Nanobody changes at the surface of a Bacillota glycosyltransferase

The target was a family 2 glycosyltransferase from Bacillota, possibly just one domain of the protein. Its sequence was: MSKVSIIVPIYKVENFLGRCINSIVNQSYKNLEIILVDDGSPDKCGVMIDEYKKSDSRIISLHKKNGGLSDARNYGMKYVTGEYVFFLDSDDYIELDTIEYLVENIKKTMLT

The binder was a 118-residue nanobody, numbered here sequentially, like the target, without an antibody scheme. It started as: QVQLVEYGGGSVQAGGYLRLSCVASGSTSRPYIMGWYRQAPGKERELVASITDDGPPIYADSVKGRFTISRDNAKNTVYLQMNSLKPEDTAVYYCAAVLDRYSILLYWGQGTQVTVSS

The two are predicted to dock like this:
């Protein structure tokens, strides 16, 4: 089963972050590496991701100086060990079978 | 289908230099992120350098100041200039690309051997 690394850049989203992270943790696709990148958030996001790390061993919580979305995503790439990478905005969430569906479609289209 | 092809690998003596290039063919859109990873025998794969289409690059601590990543978006090509090479840099270097931020597609090249002899 291929590992999927999910990179979530995080800045000033304390009111949305919980549903975002829960949607990842509860995915039907289990082989995940969950890379949460605190982009120097001034709110509770930094503490929140450290707490989530305690409850799910697939979570990597990272803290960096604010540099914007592209910088935070690129920072997450440093920690990727998965065969696939997925970016999710921290104010958004995904359906329970989203990653499973995407992996299935990739395998169908990469027969070379 | 996108294919990544690495060029420029080879053997050099310590203190030398090499320039790697990687061409992404089979896609009309430029990749969102292009980068280089390396894997030495018996070690885990590690990021060497990564660059987005609109932001500054990032580097592994072990190569900062010696290696420079750049990209030519018109040619869908990423380069790695490797200066002041050390025996510790000996590895297979893999090009990697992420086409866009909305899919989970991560493409890998076949890898190119870089050997630095003392």
């Amino acid at each position: 089963m291929s590992k999927v690394s999910i990179i979530v850049p995080i800045y000033k989203v304390e009111n949305f972050l919980g549903r975002c992270i829960n949607s990842i943790v509860n995915q039907s696709y289990k082989n995940l590496e969950i890379i949460l990148v605190d982009d120097g958030s001034p709110d509770k996001c930094g503490v929140m991701i450290d707490e989530y790390k305690k409850s799910d061993s697939r979570i990597i919580s990272l803290h960096k100086k604010n540099g914007g979305l592209s910088d935070a995503r690129n920072y997450g790439m440093k920690y990727v060990t998965g065969e696939y990478v997925f970016f999710l905005d921290s104010d958004d969430y995904i359906e329970l079978d989203t990653i499973e569906y995407l992996v299935e479609n990739i395998k169908k289209t990469m027969l070379t | 289908q996108v294919q990544l092809v690495e060029y420029g690998g080879g053997s050099v003596q310590a203190g030398g230099y090499l320039r790697l290039s990687c061409v992404a063919s089979g896609s009309t859109s430029r990749p969102y992120i292009m980068g280089w990873y390396r894997q030495a025998p018996g070690k885990e794969r590690e990021l060497v350098a990564s660059i987005t289409d609109d932001g500054p690059p990032i580097y592994a601590d072990s190569v900062k100041g010696r290696f420079t990543i750049s990209r030519d978006n018109a040619k869908n090509t990423v380069y790695l200039q490797m200066n002041s090479l050390k025996p510790e840099d000996t590895a297979v270097y893999y090009c990697a690309a992420v086409l866009d931020r909305y899919s989970i597609l991560l493409y890998w090249g076949q890898g190119t051997q870089v050997t630095v002899s003392s």

The target site comprised a helix carrying S70, D71, R73, N74, Y75, M77 and K78, a loop leading into the Y84 to F87 strand, and a further helix bearing L102, V103 and I106. The nanobody's CDR1 and CDR2 faced the first helix, while CDR3 lay along the strand.

All structures and outcomes here were computed from predicted complexes, and none was measured. Each mutant was built on and compared with the baseline, the best design up to that point.

I58V/D100S improved the modelled interface. In CDR2, I58 had rested against target N74 and Y75, whereas the shorter valine met N74 and K78. CDR3 position 100 had no consistent contact as either residue. A better fit against the helix or the removal of a charge could have been responsible. Both changes entered the baseline.

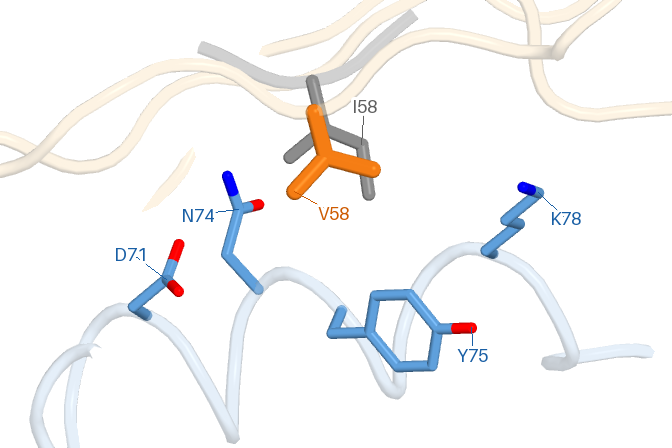
I58V beside target D71, N74, Y75 and K78, with the old side chain gray, the new one orange and target residues blue. Here and below, any dashes link polar atoms that lie close in one sampled model; the description keeps to bonds found in a majority of the models.

T52A/R101L left the modelled interface about level. In CDR2, alanine only grazed target N74, where threonine had sat against it. In CDR3, leucine kept the arginine's contacts with target R73 and F87, giving up a salt bridge to D89 but also removing a positive charge near R73. Those effects may have cancelled. Neither change was kept.

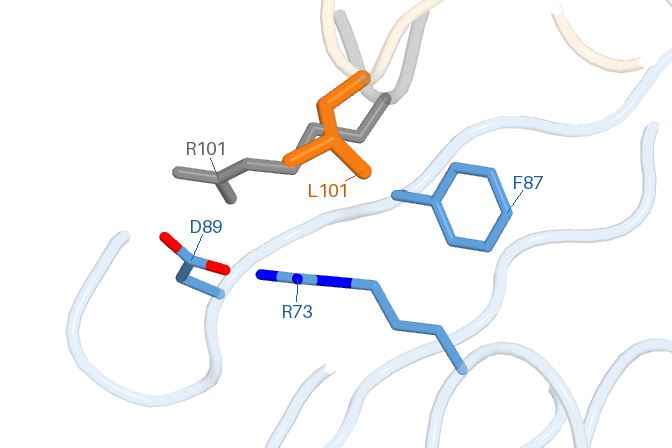
R101L with target R73, F87 and D89.

With L105N, the nanobody was more likely to bind, by the model. This CDR3 leucine had leaned on target Y84 and I106. Asparagine lost those contacts, but its backbone formed a hydrogen bond with that of target V85, replacing one from binder I104. Binder I104 also reached target V4. The loop may have settled better along the strand, and N105 was carried forward.

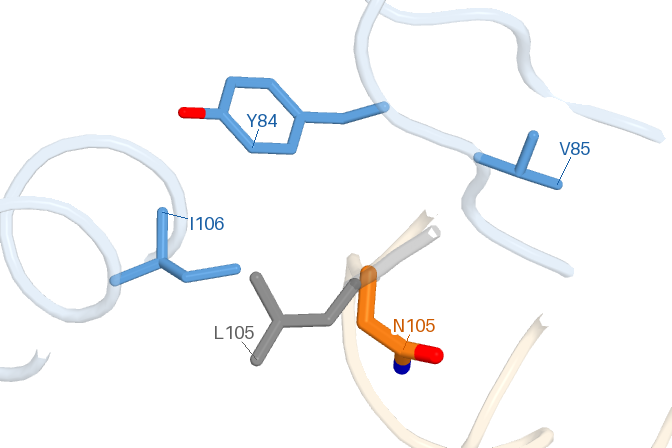
L105N with target Y84, V85 and I106.

P57I/S103T brought another improvement in the modelled interface. Both positions, in CDR2 and CDR3 respectively, made only glancing contacts before and after. However, binder P56 now lay against target S70 and D71, so replacing the adjacent proline may have let CDR2 sit closer, though neither change was tested alone. Both joined the baseline.

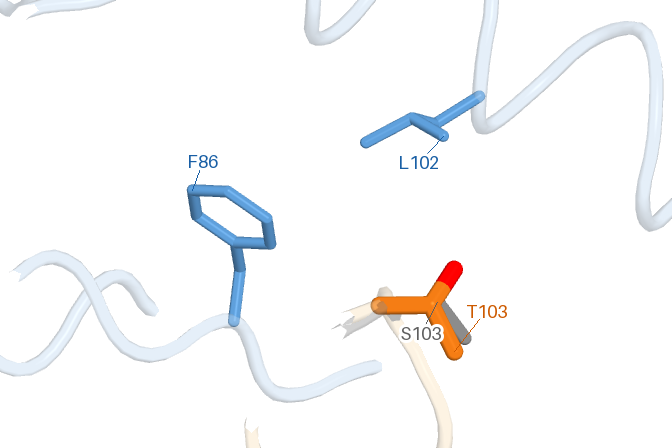
S103T with target F86 and L102.

Y32R made the modelled interface deteriorate sharply. The CDR1 tyrosine had hydrogen-bonded to target S70 and R73 and rested against R73 and F87, while arginine found no lasting partner. Binder R101 also lost its packing against target R73. Another positive charge near those arginines was plausibly unwelcome. Y32 stayed.

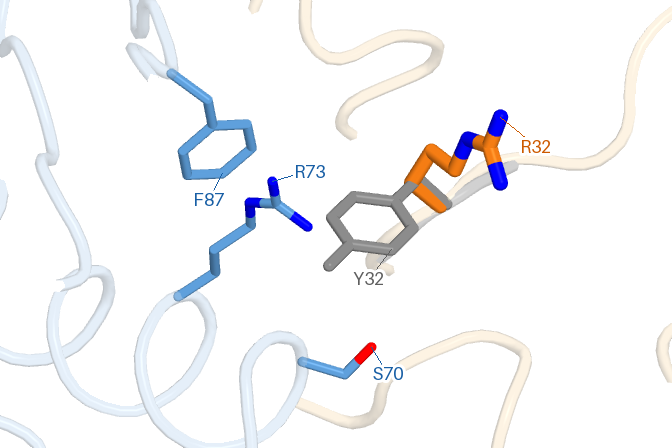
Y32R with target S70, R73 and F87.

R101L on its own made no appreciable difference to predicted binding. Leucine again covered target R73 and F87, shedding both the salt bridge to D89 and the like-charge pairing with R73. Binder Y32 and I33 lost contact with target F87. The arginine's charge seemed to offer little net benefit, but the baseline was unchanged.

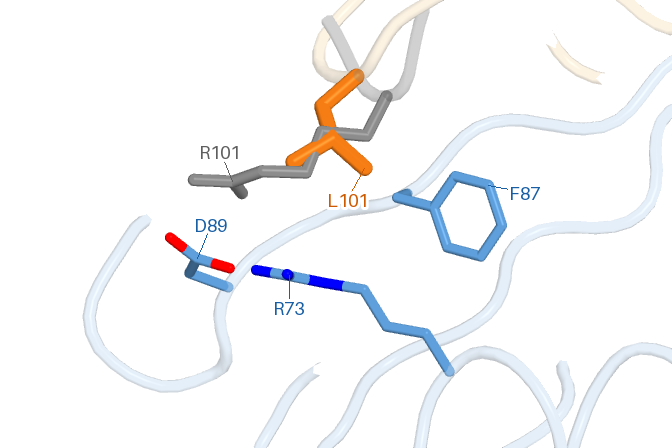
R101L with target R73, F87 and D89.

For R101L/Y102G/I104V, the modelled interface improved. L101 behaved as before, and position 102 only skimmed the target strand as tyrosine or glycine. Valine at 104 kept the hydrophobic contacts with target F86, L102 and I106 while letting go of Y84 and V103. Since R101L alone had been neutral, the gain probably involved a more flexible CDR3 or an easier fit at 104. All three changes were adopted.

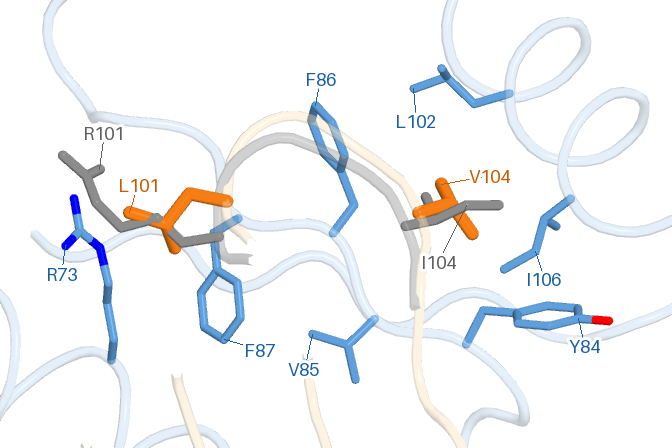
I104V and R101L with target R73, Y84, V85, F86, F87, L102 and I106.

G102H/T103S/V104I was less likely to bind, by the model. Histidine made no consistent contact, and serine remained at the fringe of the strand. Isoleucine regained target Y84 and V103 but lost I106. The result fitted a preference for small residues at 102 or 104, although the reversal at 103 could also have contributed. The mutant was dropped.

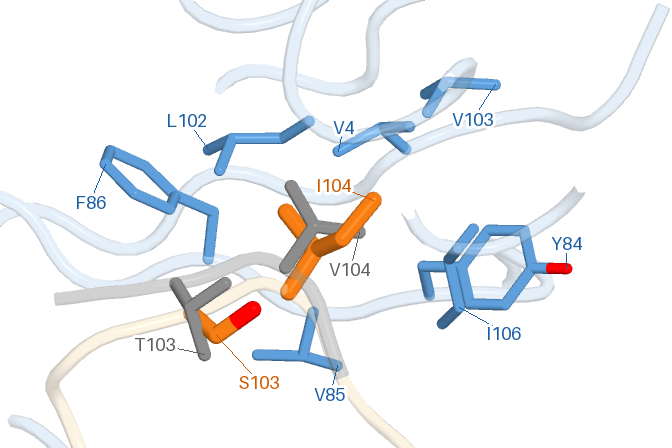
V104I and T103S with target V4, Y84, V85, F86, L102, V103 and I106.

P56N/I57L left predicted binding essentially where it was. Asparagine preserved the proline's contacts on the helix and added hydrogen bonds to target D71 and N74, while position 57 stayed peripheral. Meanwhile, binder Y32 and T52 lost their interactions with target S70. New hydrogen bonds must pay for displacing water, which may also have limited the return. The baseline stood.

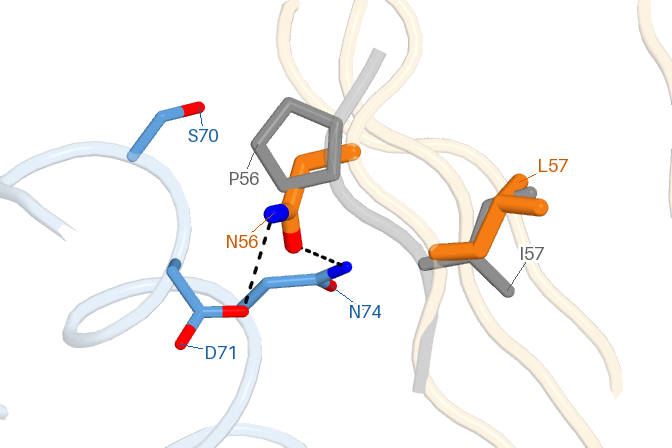
P56N and I57L with target S70, D71 and N74.

The modelled interface deteriorated with Y59D/L106I. Position 59 in CDR2 merely brushed target K78 in either form. In CDR3, L106 had spread across target E83, Y84 and V85, but isoleucine retained only V85. Branching closer to the backbone may have made it a poorer shape for this stretch. Neither change was retained.

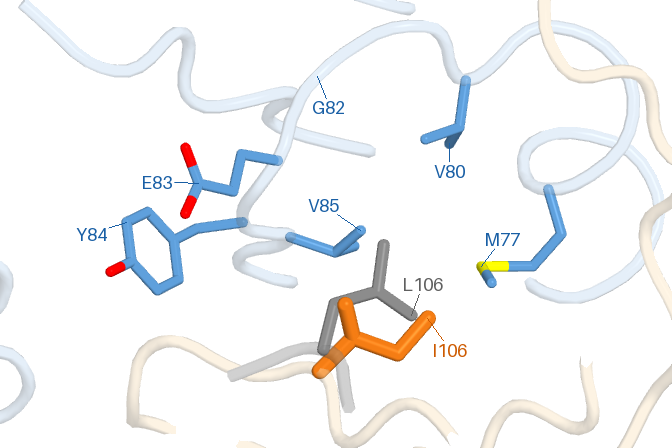
L106I with target M77, V80, G82, E83, Y84 and V85.

I33H/I51S was far less likely to bind, by the model. I33 in CDR1 had bridged target M77 and F87, and the more polar histidine kept only M77. I51 in CDR2 had hardly met the target, but serine there may have weakened the nanobody's own packing. Binder Y37 also lost its hydrogen bond to the backbone of target M77, and T52 and P56 came away from target S70. Either change could have caused this, and both were discarded.

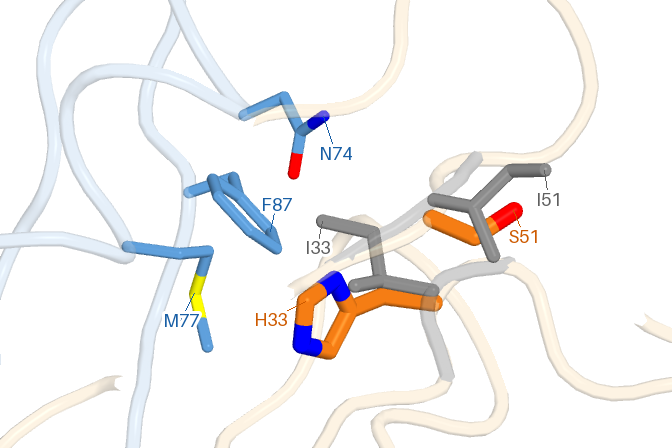
I33H and I51S with target N74, M77 and F87.

D54L/L101F caused a large deterioration in the modelled interface. In the current baseline, D54 in CDR2 hydrogen-bonded to target S70, which a leucine side chain cannot do. Phenylalanine at 101 still met target R73 and F87, but binder Y32 lost its hold on target S70 and R73. The missing polar group, crowding by the new ring, or both could explain the result. The baseline was kept.

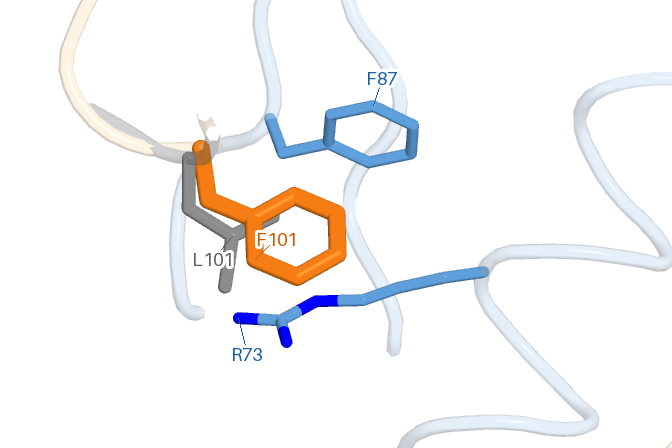
L101F with target R73 and F87.

T52N/V98I lowered the likelihood of binding, by the model. Asparagine added hydrogen bonds to target N74 and the backbone of S70. In CDR3, isoleucine added target V85 to the valine's contacts with M77 and F87. These gains did not explain the decline, though larger side chains may have strained an already close fit. Neither change went forward.

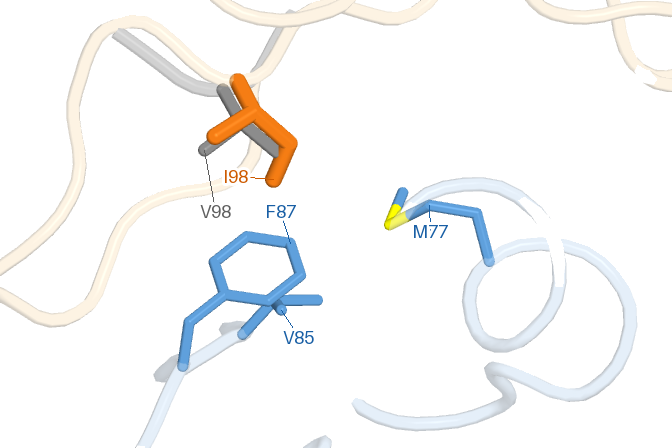
V98I with target M77, V85 and F87.

With D54E/L101F, the modelled interface deteriorated severely. Glutamate preserved the negative charge, yet the longer side chain lost the hydrogen bond to target S70. F101 again met target R73 and F87, and binder Y32 again lost its bond to target S70. Because both phenylalanine mutants also replaced D54, the two effects could not be separated. D54 and L101 remained.

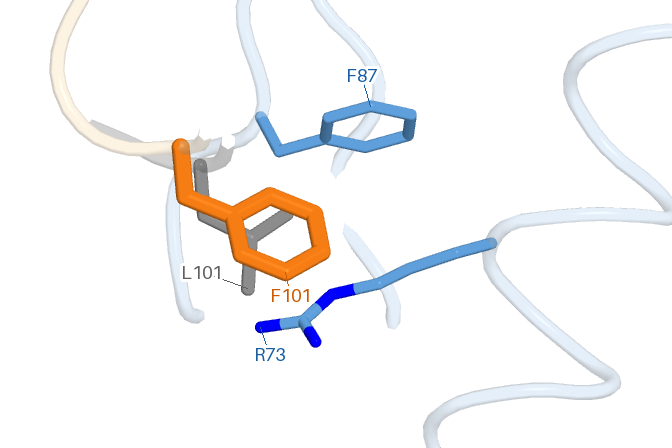
L101F with target R73 and F87.

T52I alone made the nanobody less likely to bind, by the model. Isoleucine touched target S70 and N74 just as threonine had, so the contacts offered no direct explanation. A larger, wholly nonpolar side chain may suit this polar part of the helix poorly. T52 stayed.

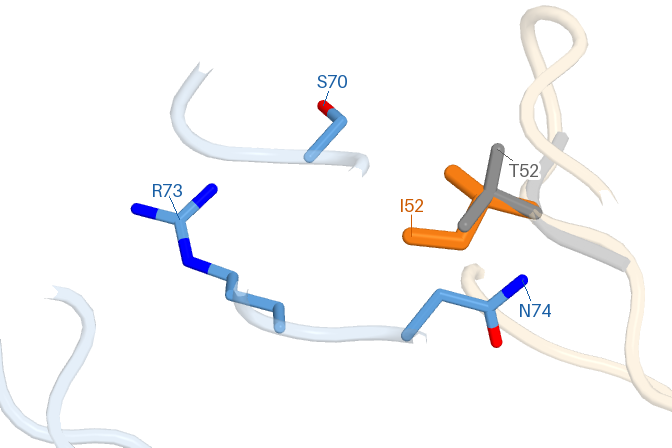
T52I with target S70, R73 and N74.

Y32D left the modelled interface roughly unchanged, even though aspartate lost the tyrosine's hydrogen bonds to target S70 and R73 and made no consistent contact of its own. Those bonds were apparently dispensable here. The contrast with Y32R suggested that charge mattered, with a negative group tolerated near target R73, although the two mutants had different baselines. Tyrosine was retained.

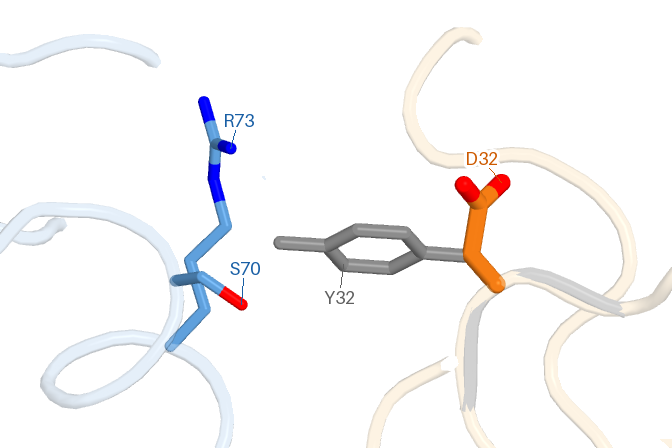
Y32D with target S70 and R73.

Y59D by itself had no clear effect on predicted binding. Aspartate, like tyrosine, only brushed target K78 and formed no salt bridge. This pointed to L106I as the likelier cause of the earlier Y59D/L106I decline. The baseline did not change.

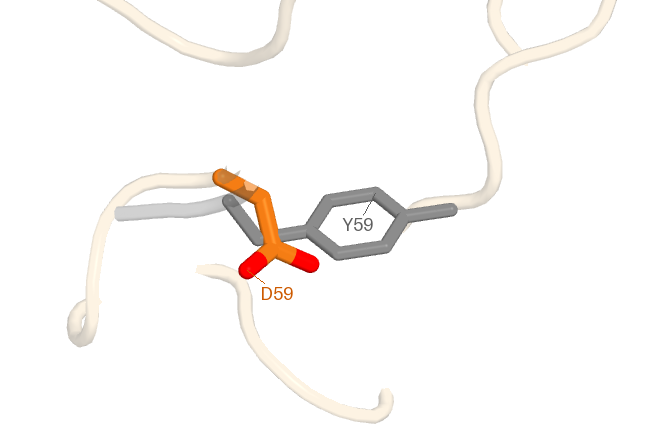
Y59D, with no target residue near enough to be drawn.

T52I/V104I was much less likely to bind, by the model. I52 again met target S70 and N74, while I104 added target Y84 and V103 to the valine's contacts. The drop exceeded that of T52I alone, suggesting that the extra bulk at 104 was a burden despite touching more of the target. Both changes were rejected.

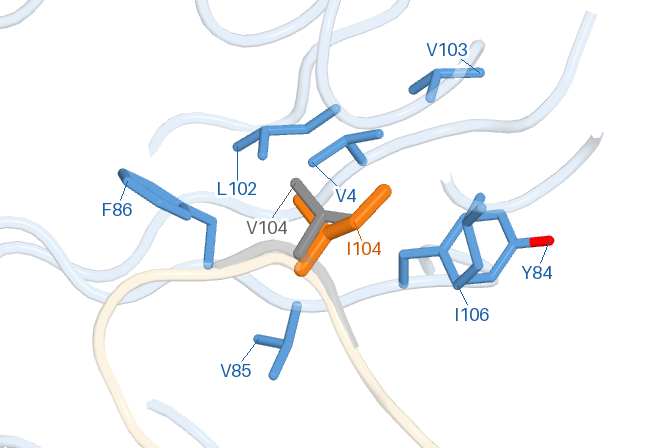
V104I with target V4, Y84, V85, F86, L102, V103 and I106.

I33S produced a steep deterioration in the modelled interface. Serine lost the isoleucine's contacts with target M77 and F87, and binder V98 also came away from target M77. As a single change, it gave good evidence that this spot called for a substantial hydrophobic side chain, consistent with the I33H/I51S result. I33 was kept.

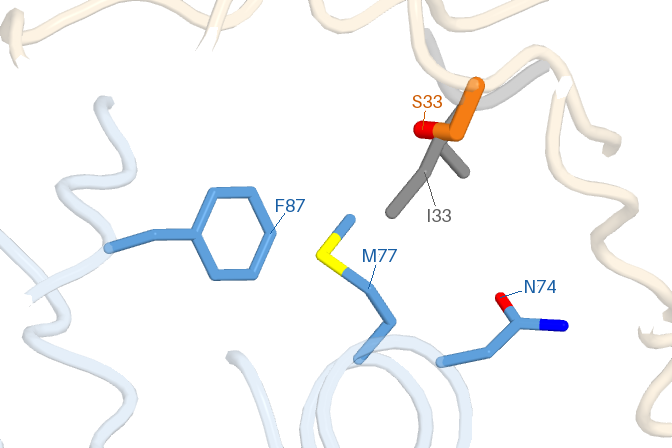
I33S with target N74, M77 and F87.

The best design overall therefore carried P57I/I58V/D100S/R101L/Y102G/S103T/I104V/L105N. Its complex was confidently predicted, and it was far more likely to bind than the starting nanobody, by the model. Its sequence was: QVQLVEYGGGSVQAGGYLRLSCVASGSTSRPYIMGWYRQAPGKERELVASITDDGPIVYADSVKGRFTISRDNAKNTVYLQMNSLKPEDTAVYYCAAVLSLGTVNLYWGQGTQVTVSS

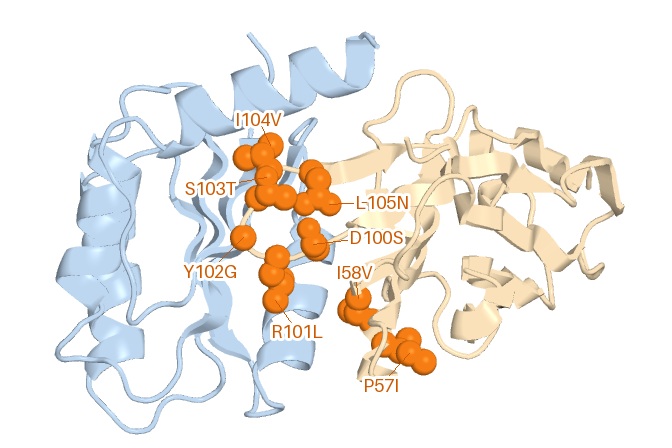
The whole final complex, with the target pale blue, the binder pale orange and side chains that differ from the start shown as orange spheres.

For this target, the predictions favored moderately sized aliphatic side chains over the hydrophobic surface. Binder I33 and V98 covered target M77 and F87, with I33 the best supported by a single change. Binder L101 lay against target R73 and F87, and V104 fitted among target F86, L102 and I106. Binder N105 paired with the target strand through its backbone, and L106 lay along target E83 to V85.

On the polar helix, the predictions favored a compact threonine at binder 52 and possibly the short aspartate at 54, both beside target S70. Binder S50 and P56 hydrogen-bonded to target N74, and framework residues Y37 and D61 engaged the target's M77 backbone and K78, respectively. Binder positions 32 and 59 each tolerated aspartate.

The predictions argued against arginine at binder 32, a small polar residue at 33, and isoleucine at 52, and probably at 104 and 106 too. Phenylalanine at 101 combined with the loss of D54 also fared badly. Extra contacts repeatedly failed to improve the modelled interface, so the model seemed to reward a comfortable fit more than added bulk.